# Mutating an antibody Fv against ribosomal protein uS17

The target was small ribosomal subunit protein uS17 from the Patescibacteria group: MKTFTGTVISLASQKTASVEVETSKIHPLYKKIVRRSKKFPCHLEDIKVNLGDKVLIQECRPVSKTKHFKVIEVIKQKEVRHS

The starting binder was an antibody Fv: VH: EVQLVESGGGLVQPGGSLRLSCAASGFYFYPYNMNWVRQAPGKGLEWVGEIDSKEKGYTTHYAESVKGRFTISRDDSKNSLYLQMNSLKTEDTAVYYCARLVGRSVISNGKPVNDDPWGQGTTVTVSS VL: DIVMTQTPLSLSVTPGQPASISCKSSQSLLSSDGDNQLNWVLQKPGQSPQRLIYEASNRSSGVPDRFSGSGSGTDFTLKISRVEAEDVGVYYCMQLGDLITFGQGTKLEIK

Binder residues carry the prefix HC (heavy chain) or LC (light chain), and numbering is sequential along each chain. All structures were predicted, and all binding outcomes were computed from them rather than measured.

The site had two parts. Target strands presented T3, T5, K54, L56 and I72 to V74 to the HC loops, while the target's highly charged C-terminal tail, beginning at I75, met both chains. Each mutant was made from the best design at the time, called the template, and compared with it.

## The HC loops where strand meets tail

The first mutant carried HC I107F in CDR-H3, where the isoleucine had formed a backbone hydrogen bond with target V74. Predicted binding was essentially unchanged, and the template stayed. The phenylalanine only grazed target I72, E73 and V74, and the bond was gone, suggesting that this position contributed little in the starting pose.

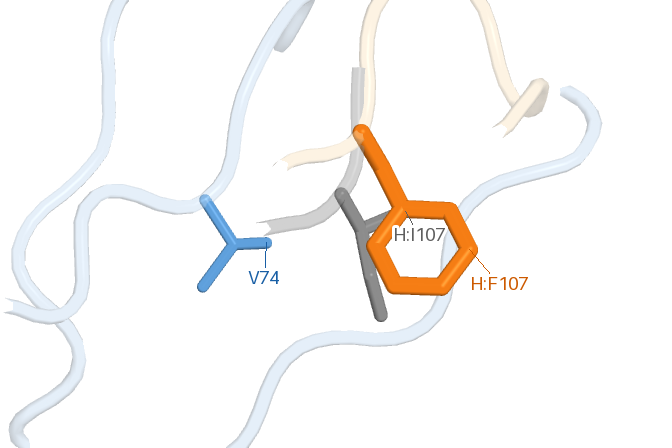
HC I107F is shown beside target V74, with the old side chain in gray, the new one in orange and the target in blue. The close-ups each come from a single predicted structure, whose polar contacts are dashed; the description keeps to bonds found in a majority of the models.

HC V102K put a charge on a CDR-H3 residue that had lightly brushed target K76, Q77 and K78. It was predicted to be harmless but was not kept. The pose shifted, and the lysine made only glancing contact with the two target lysines, perhaps too little for repulsion to matter.

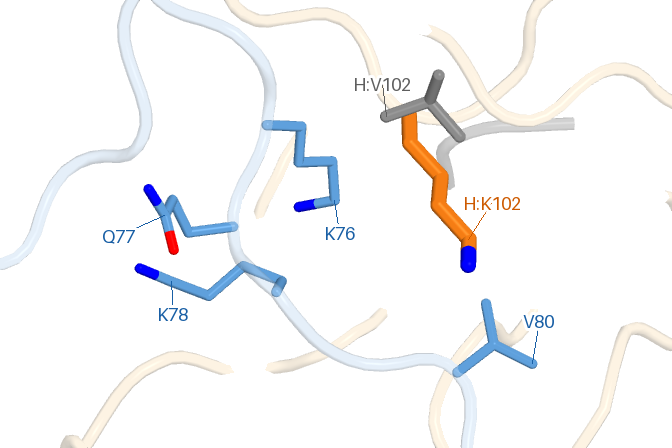
HC V102K is shown with target K76, Q77, K78 and V80.

The next mutant paired HC Y32P with LC L96I. The CDR-H1 tyrosine had hydrogen-bonded to target E73 and rested against I75 and Q77, while the CDR-L3 leucine lay against target K78. Together the mutations reduced predicted binding, and the complex could not be modelled reliably. Proline lacks tyrosine's aromatic ring and hydroxyl and constrains the backbone, which made it a plausible cause, though its effect was not isolated.

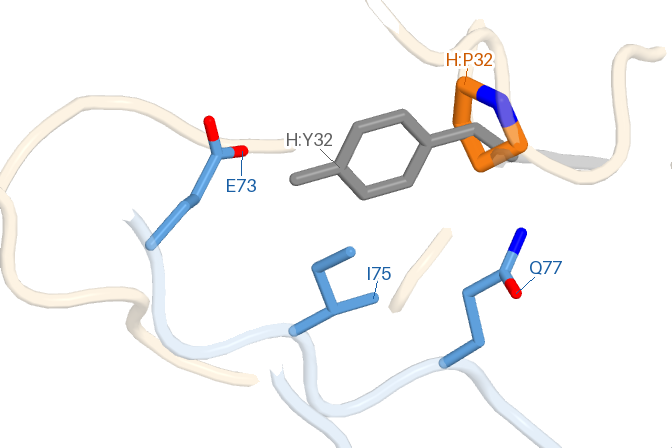
HC Y32P is laid onto the template's pose, with target E73, I75 and Q77.

HC S108T added a methyl group to a CDR-H3 serine at the fringe of target I72 and E73. This was expected neither to help nor to hurt, so serine remained. The threonine found no consistent partner, and probably had little to disturb.

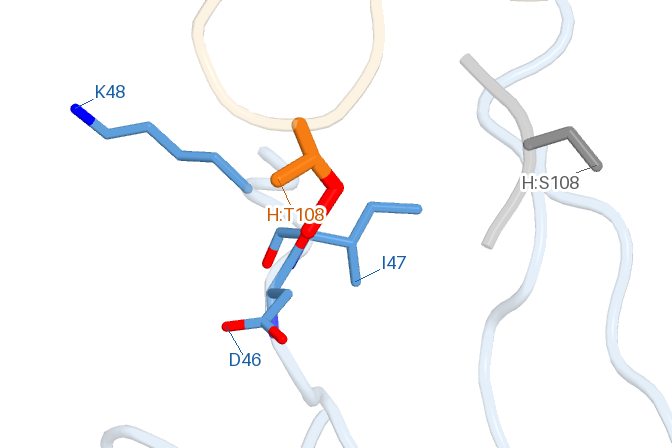
HC S108T is shown near target D46, I47 and K48, with the template laid onto the mutant's pose.

## The tail and the strand face

LC L99K replaced a CDR-L3 leucine whose backbone had hydrogen-bonded to target K78. Predicted binding improved, and this mutant became the template. The lysine engaged farther along the tail, pairing its backbone with that of target R81 and lying against H82. HC E50 gained a hydrogen bond to target H82 and HC N33 engaged target Q77, although LC G97 lost its bond to target R81. The lysine made no salt bridge, so the benefit probably came from a better-seated tail.

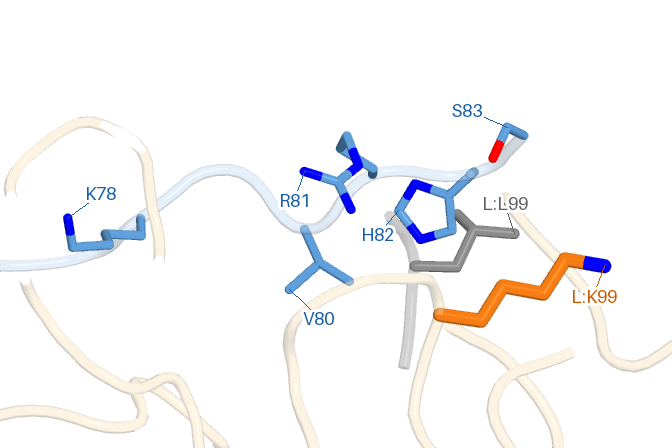
LC L99K is shown with target K78 and V80 to S83.

HC Y28T was then combined with LC K99N. The CDR-H1 tyrosine had covered target L56 and I72 and hydrogen-bonded to Q58, and the lysine had held target R81 and H82. The pair was predicted to be very harmful. No dependable pose emerged; both parts of the site may have been loosened, but the loss could not be divided between the mutations.

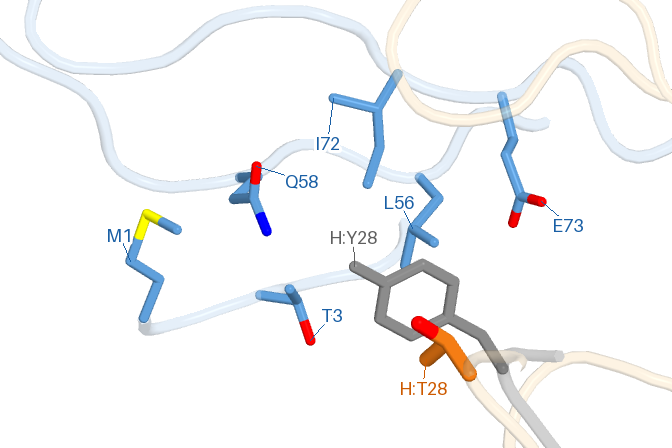
HC Y28T is shown among target residues including L56, Q58 and I72.

In CDR-L1, LC S31D changed a serine that had hydrogen-bonded to target K78. Predicted binding stayed about level, and the mutation was left behind. The aspartate did form a salt bridge with that lysine. Charged groups are costly to pull out of water, which may explain why the bridge was worth no more than the hydrogen bond.

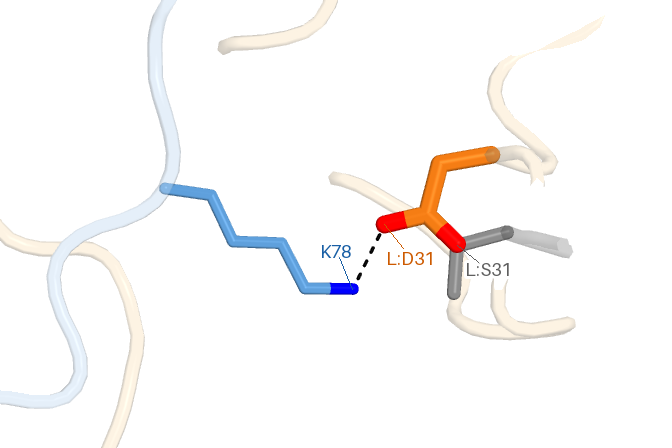
LC S31D is shown beside target K78.

HC I107Y revisited the CDR-H3 isoleucine, which in this template nestled against target I47 and V74 as well as bonding to the V74 backbone. The mutation was expected to hurt. Tyrosine kept the backbone bond but lost the packing, and HC S108 lost a hydrogen bond to target E73. Phenylalanine had been tolerated before that packing existed, so a bulky ring may have been costly only once there was a snug fit to lose.

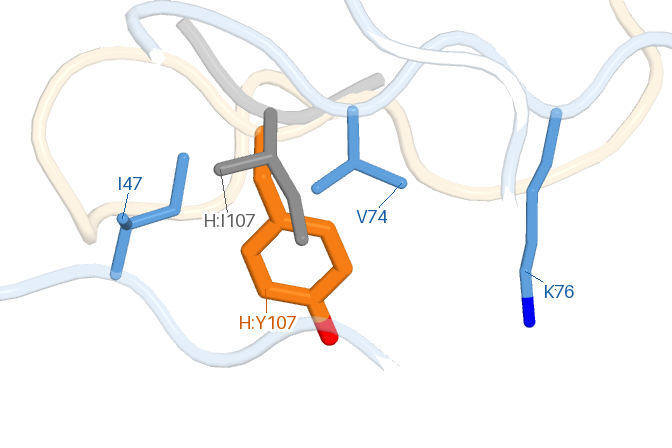
HC I107Y is shown with target I47, V74 and K76.

Another mutant joined HC Y30L to LC Q37Y. The CDR-H1 tyrosine had hydrogen-bonded to target T3 and lain across T5 and L56, while the CDR-L1 glutamine touched target K78. Predicted binding fell sharply, leaving no trustworthy pose to inspect. Leucine could not have supplied the hydroxyl's bond, and the added LC ring might have crowded the tail, but neither mutation was tested alone.

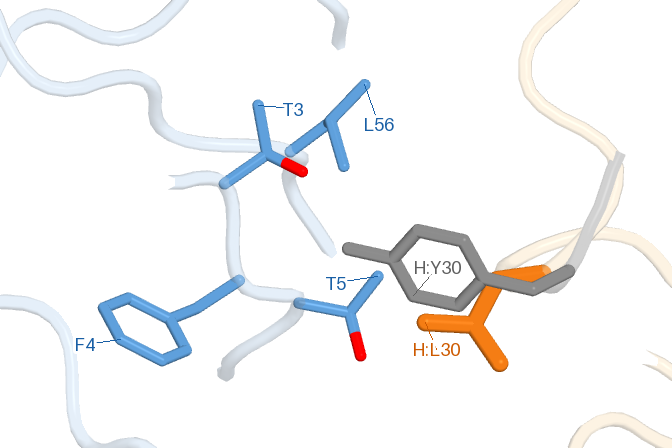
HC Y30L is shown with target T3, F4, T5 and L56.

## CDR-H2 and its surroundings

HC E50Y exchanged the CDR-H2 glutamate that had hydrogen-bonded to target H82 for an aromatic residue. It was predicted to be harmful. The tyrosine made no lasting target contact, and HC P31 lost its backbone bond to target Q77. A carboxylate probably suited the histidine better than a large, neutral ring did.

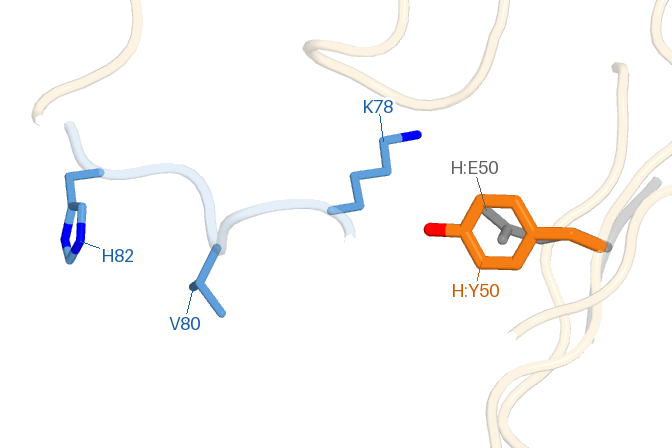
HC E50Y is shown with target K78, V80 and H82.

HC E55D and HC N109S each shortened a side chain. The CDR-H2 glutamate had formed a salt bridge with target K54, and the CDR-H3 asparagine had paired backbones with target I72. The combination was predicted to be helpful, and both mutations entered the template. The aspartate preserved the bridge, while the serine only skimmed target D46. Elsewhere, HC Y32 settled against target E73 and HC V106 against target V74. Smaller residues may have let the loops fit more closely, but neither could be credited separately.

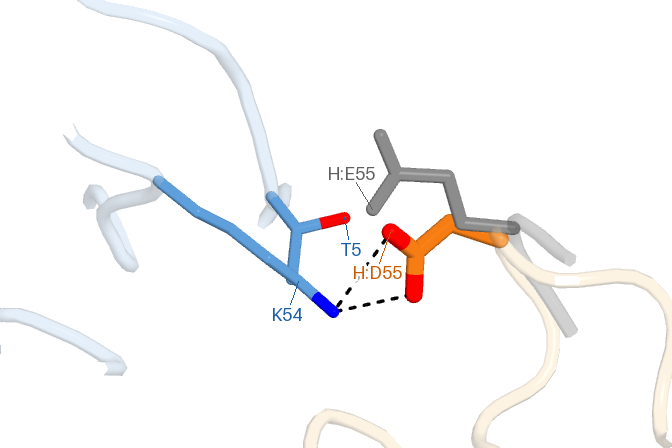
HC E55D is shown with target T5 and K54.

HC D52R reversed the charge of a CDR-H2 residue that had no regular target partner. Predicted binding was improved, and the arginine was carried forward. It lay along target E79 and hydrogen-bonded to the V80 backbone. HC N33 also gained a bond to target E79, although HC Y30 lost bonds to the backbone of target T3 and F4. Arginine's reach, and the removal of a negative charge near a target glutamate, were likely reasons.

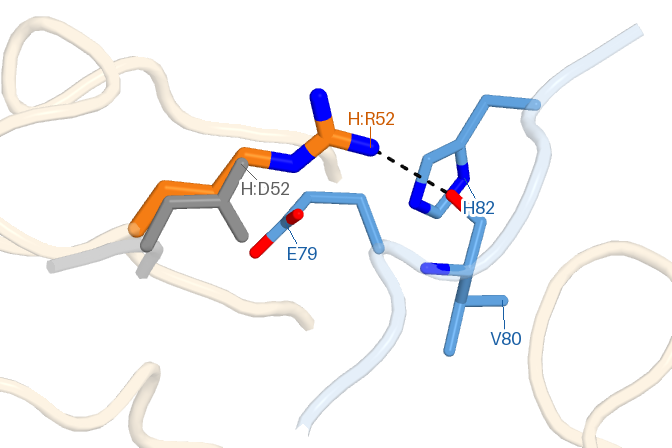
HC D52R is shown with target E79, V80 and H82.

## CDR-H1 on the strands, the CDR3 loops on the tail

HC Y28L altered the tyrosine that still covered target L56 and I72 and bonded to Q58. On its own, this mutation greatly reduced predicted binding. Leucine touched target T3 and L56 but reached neither I72 nor Q58. Hydrophobicity alone seemed insufficient, and a need for tyrosine's ring and hydroxyl would also fit the earlier mutant containing HC Y28T.

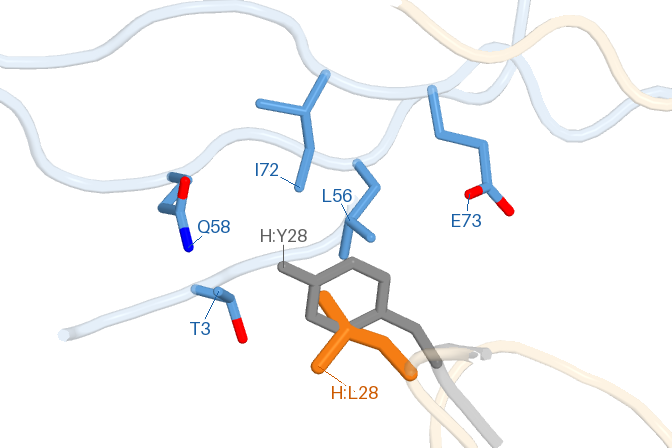
HC Y28L is shown with target T3, L56, Q58, I72 and E73.

LC D98N neutralized a CDR-L3 aspartate that had leaned on target R81 and hydrogen-bonded to both the side chain and backbone of S83. It was predicted to be harmless, with no gain to change the template. Asparagine lost the packing but kept the bonds to target S83, suggesting that the charge was dispensable.

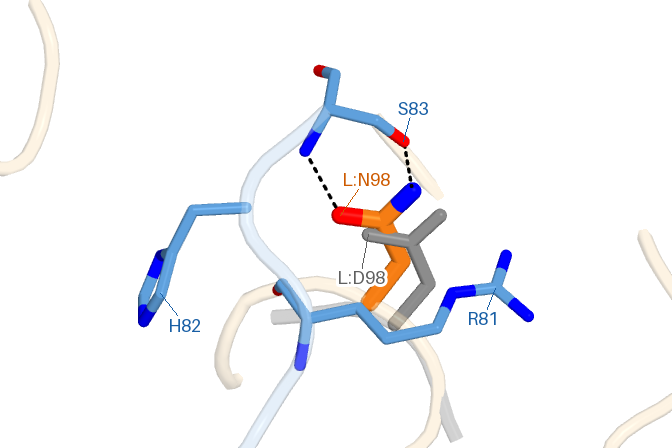
LC D98N is shown with target R81, H82 and S83.

HC R52N and LC D98G together replaced the arginine at target E79 and V80 and the aspartate at target R81 and S83. They were expected to hurt badly. The asparagine had no stable contact, the glycine scarcely reached target V80 and R81, and HC W47 and HC E50 stopped packing against target H82. The grip on the tail appeared to slacken at several points, though each mutation's share remained unknown.

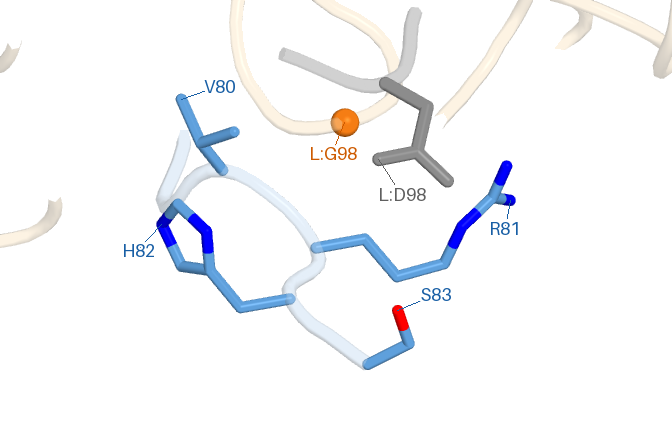
LC D98G is shown with target V80, R81, H82 and S83.

HC R104D was paired with LC L96W. The CDR-H3 arginine had rested on target K76, close to the like charge of K78, and the leucine had touched target V80. Predicted binding was about the same, so neither was adopted. The aspartate paired backbones with target K76, and the tryptophan lay against target K78, whose salt bridge passed from LC D33 to LC E55. Gains and losses may simply have cancelled.

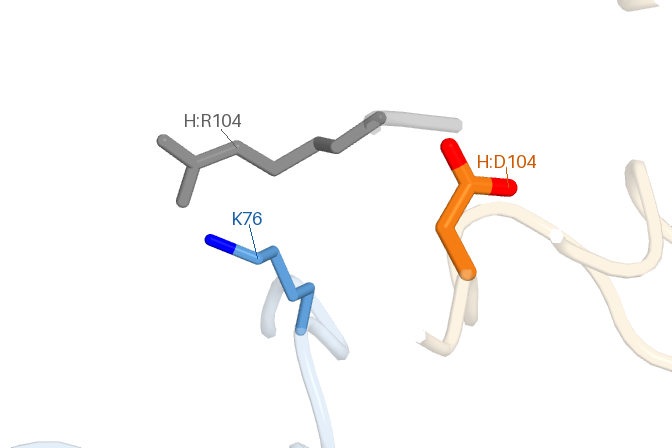
HC R104D is shown beside target K76, with the template laid onto the mutant's pose.

## The whole interface

The best design overall carried LC L99K, HC E55D, HC N109S and HC D52R: VH: EVQLVESGGGLVQPGGSLRLSCAASGFYFYPYNMNWVRQAPGKGLEWVGEIRSKDKGYTTHYAESVKGRFTISRDDSKNSLYLQMNSLKTEDTAVYYCARLVGRSVISSGKPVNDDPWGQGTTVTVSS VL: DIVMTQTPLSLSVTPGQPASISCKSSQSLLSSDGDNQLNWVLQKPGQSPQRLIYEASNRSSGVPDRFSGSGSGTDFTLKISRVEAEDVGVYYCMQLGDKITFGQGTKLEIK

Its predicted binding was far better than that of the starting Fv, although the interface was modelled with only moderate confidence.

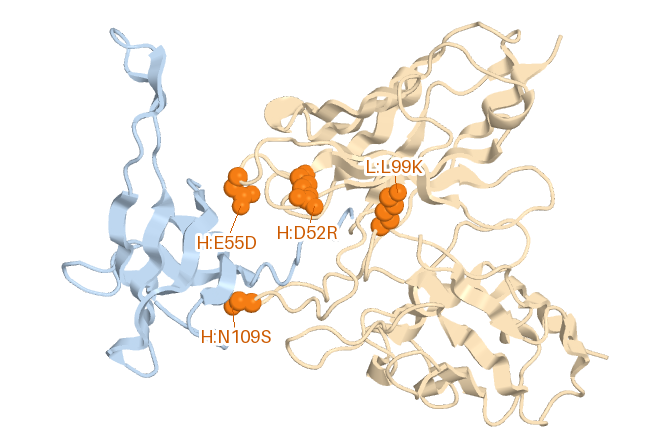
The whole final complex is shown with the target in pale blue, the binder in pale orange and the side chains that differ from the start as orange spheres.

On the target's strands, the predictions favored CDR-H1 tyrosines that both packed and hydrogen-bonded. The evidence was clearest for HC Y28, since HC Y30 and HC Y32 were changed only in double mutants. An acidic residue at HC 55 paired with target K54, with aspartate preferred when accompanied by HC S109.

Along the tail, the predictions favored a long, positive arginine at HC 52 for target E79 and V80, glutamate at HC 50 for target H82, and lysine at LC 99 for target R81 and H82. Either aspartate or asparagine at LC 98 served as a hydrogen-bonding partner for target S83.

The predictions argued against replacing the CDR-H1 tyrosines with smaller residues, putting tyrosine at HC 50 or HC 107, or trimming HC 52 and LC 98 together. Mutants that added negative charge near target K76 and K78 brought no predicted gain.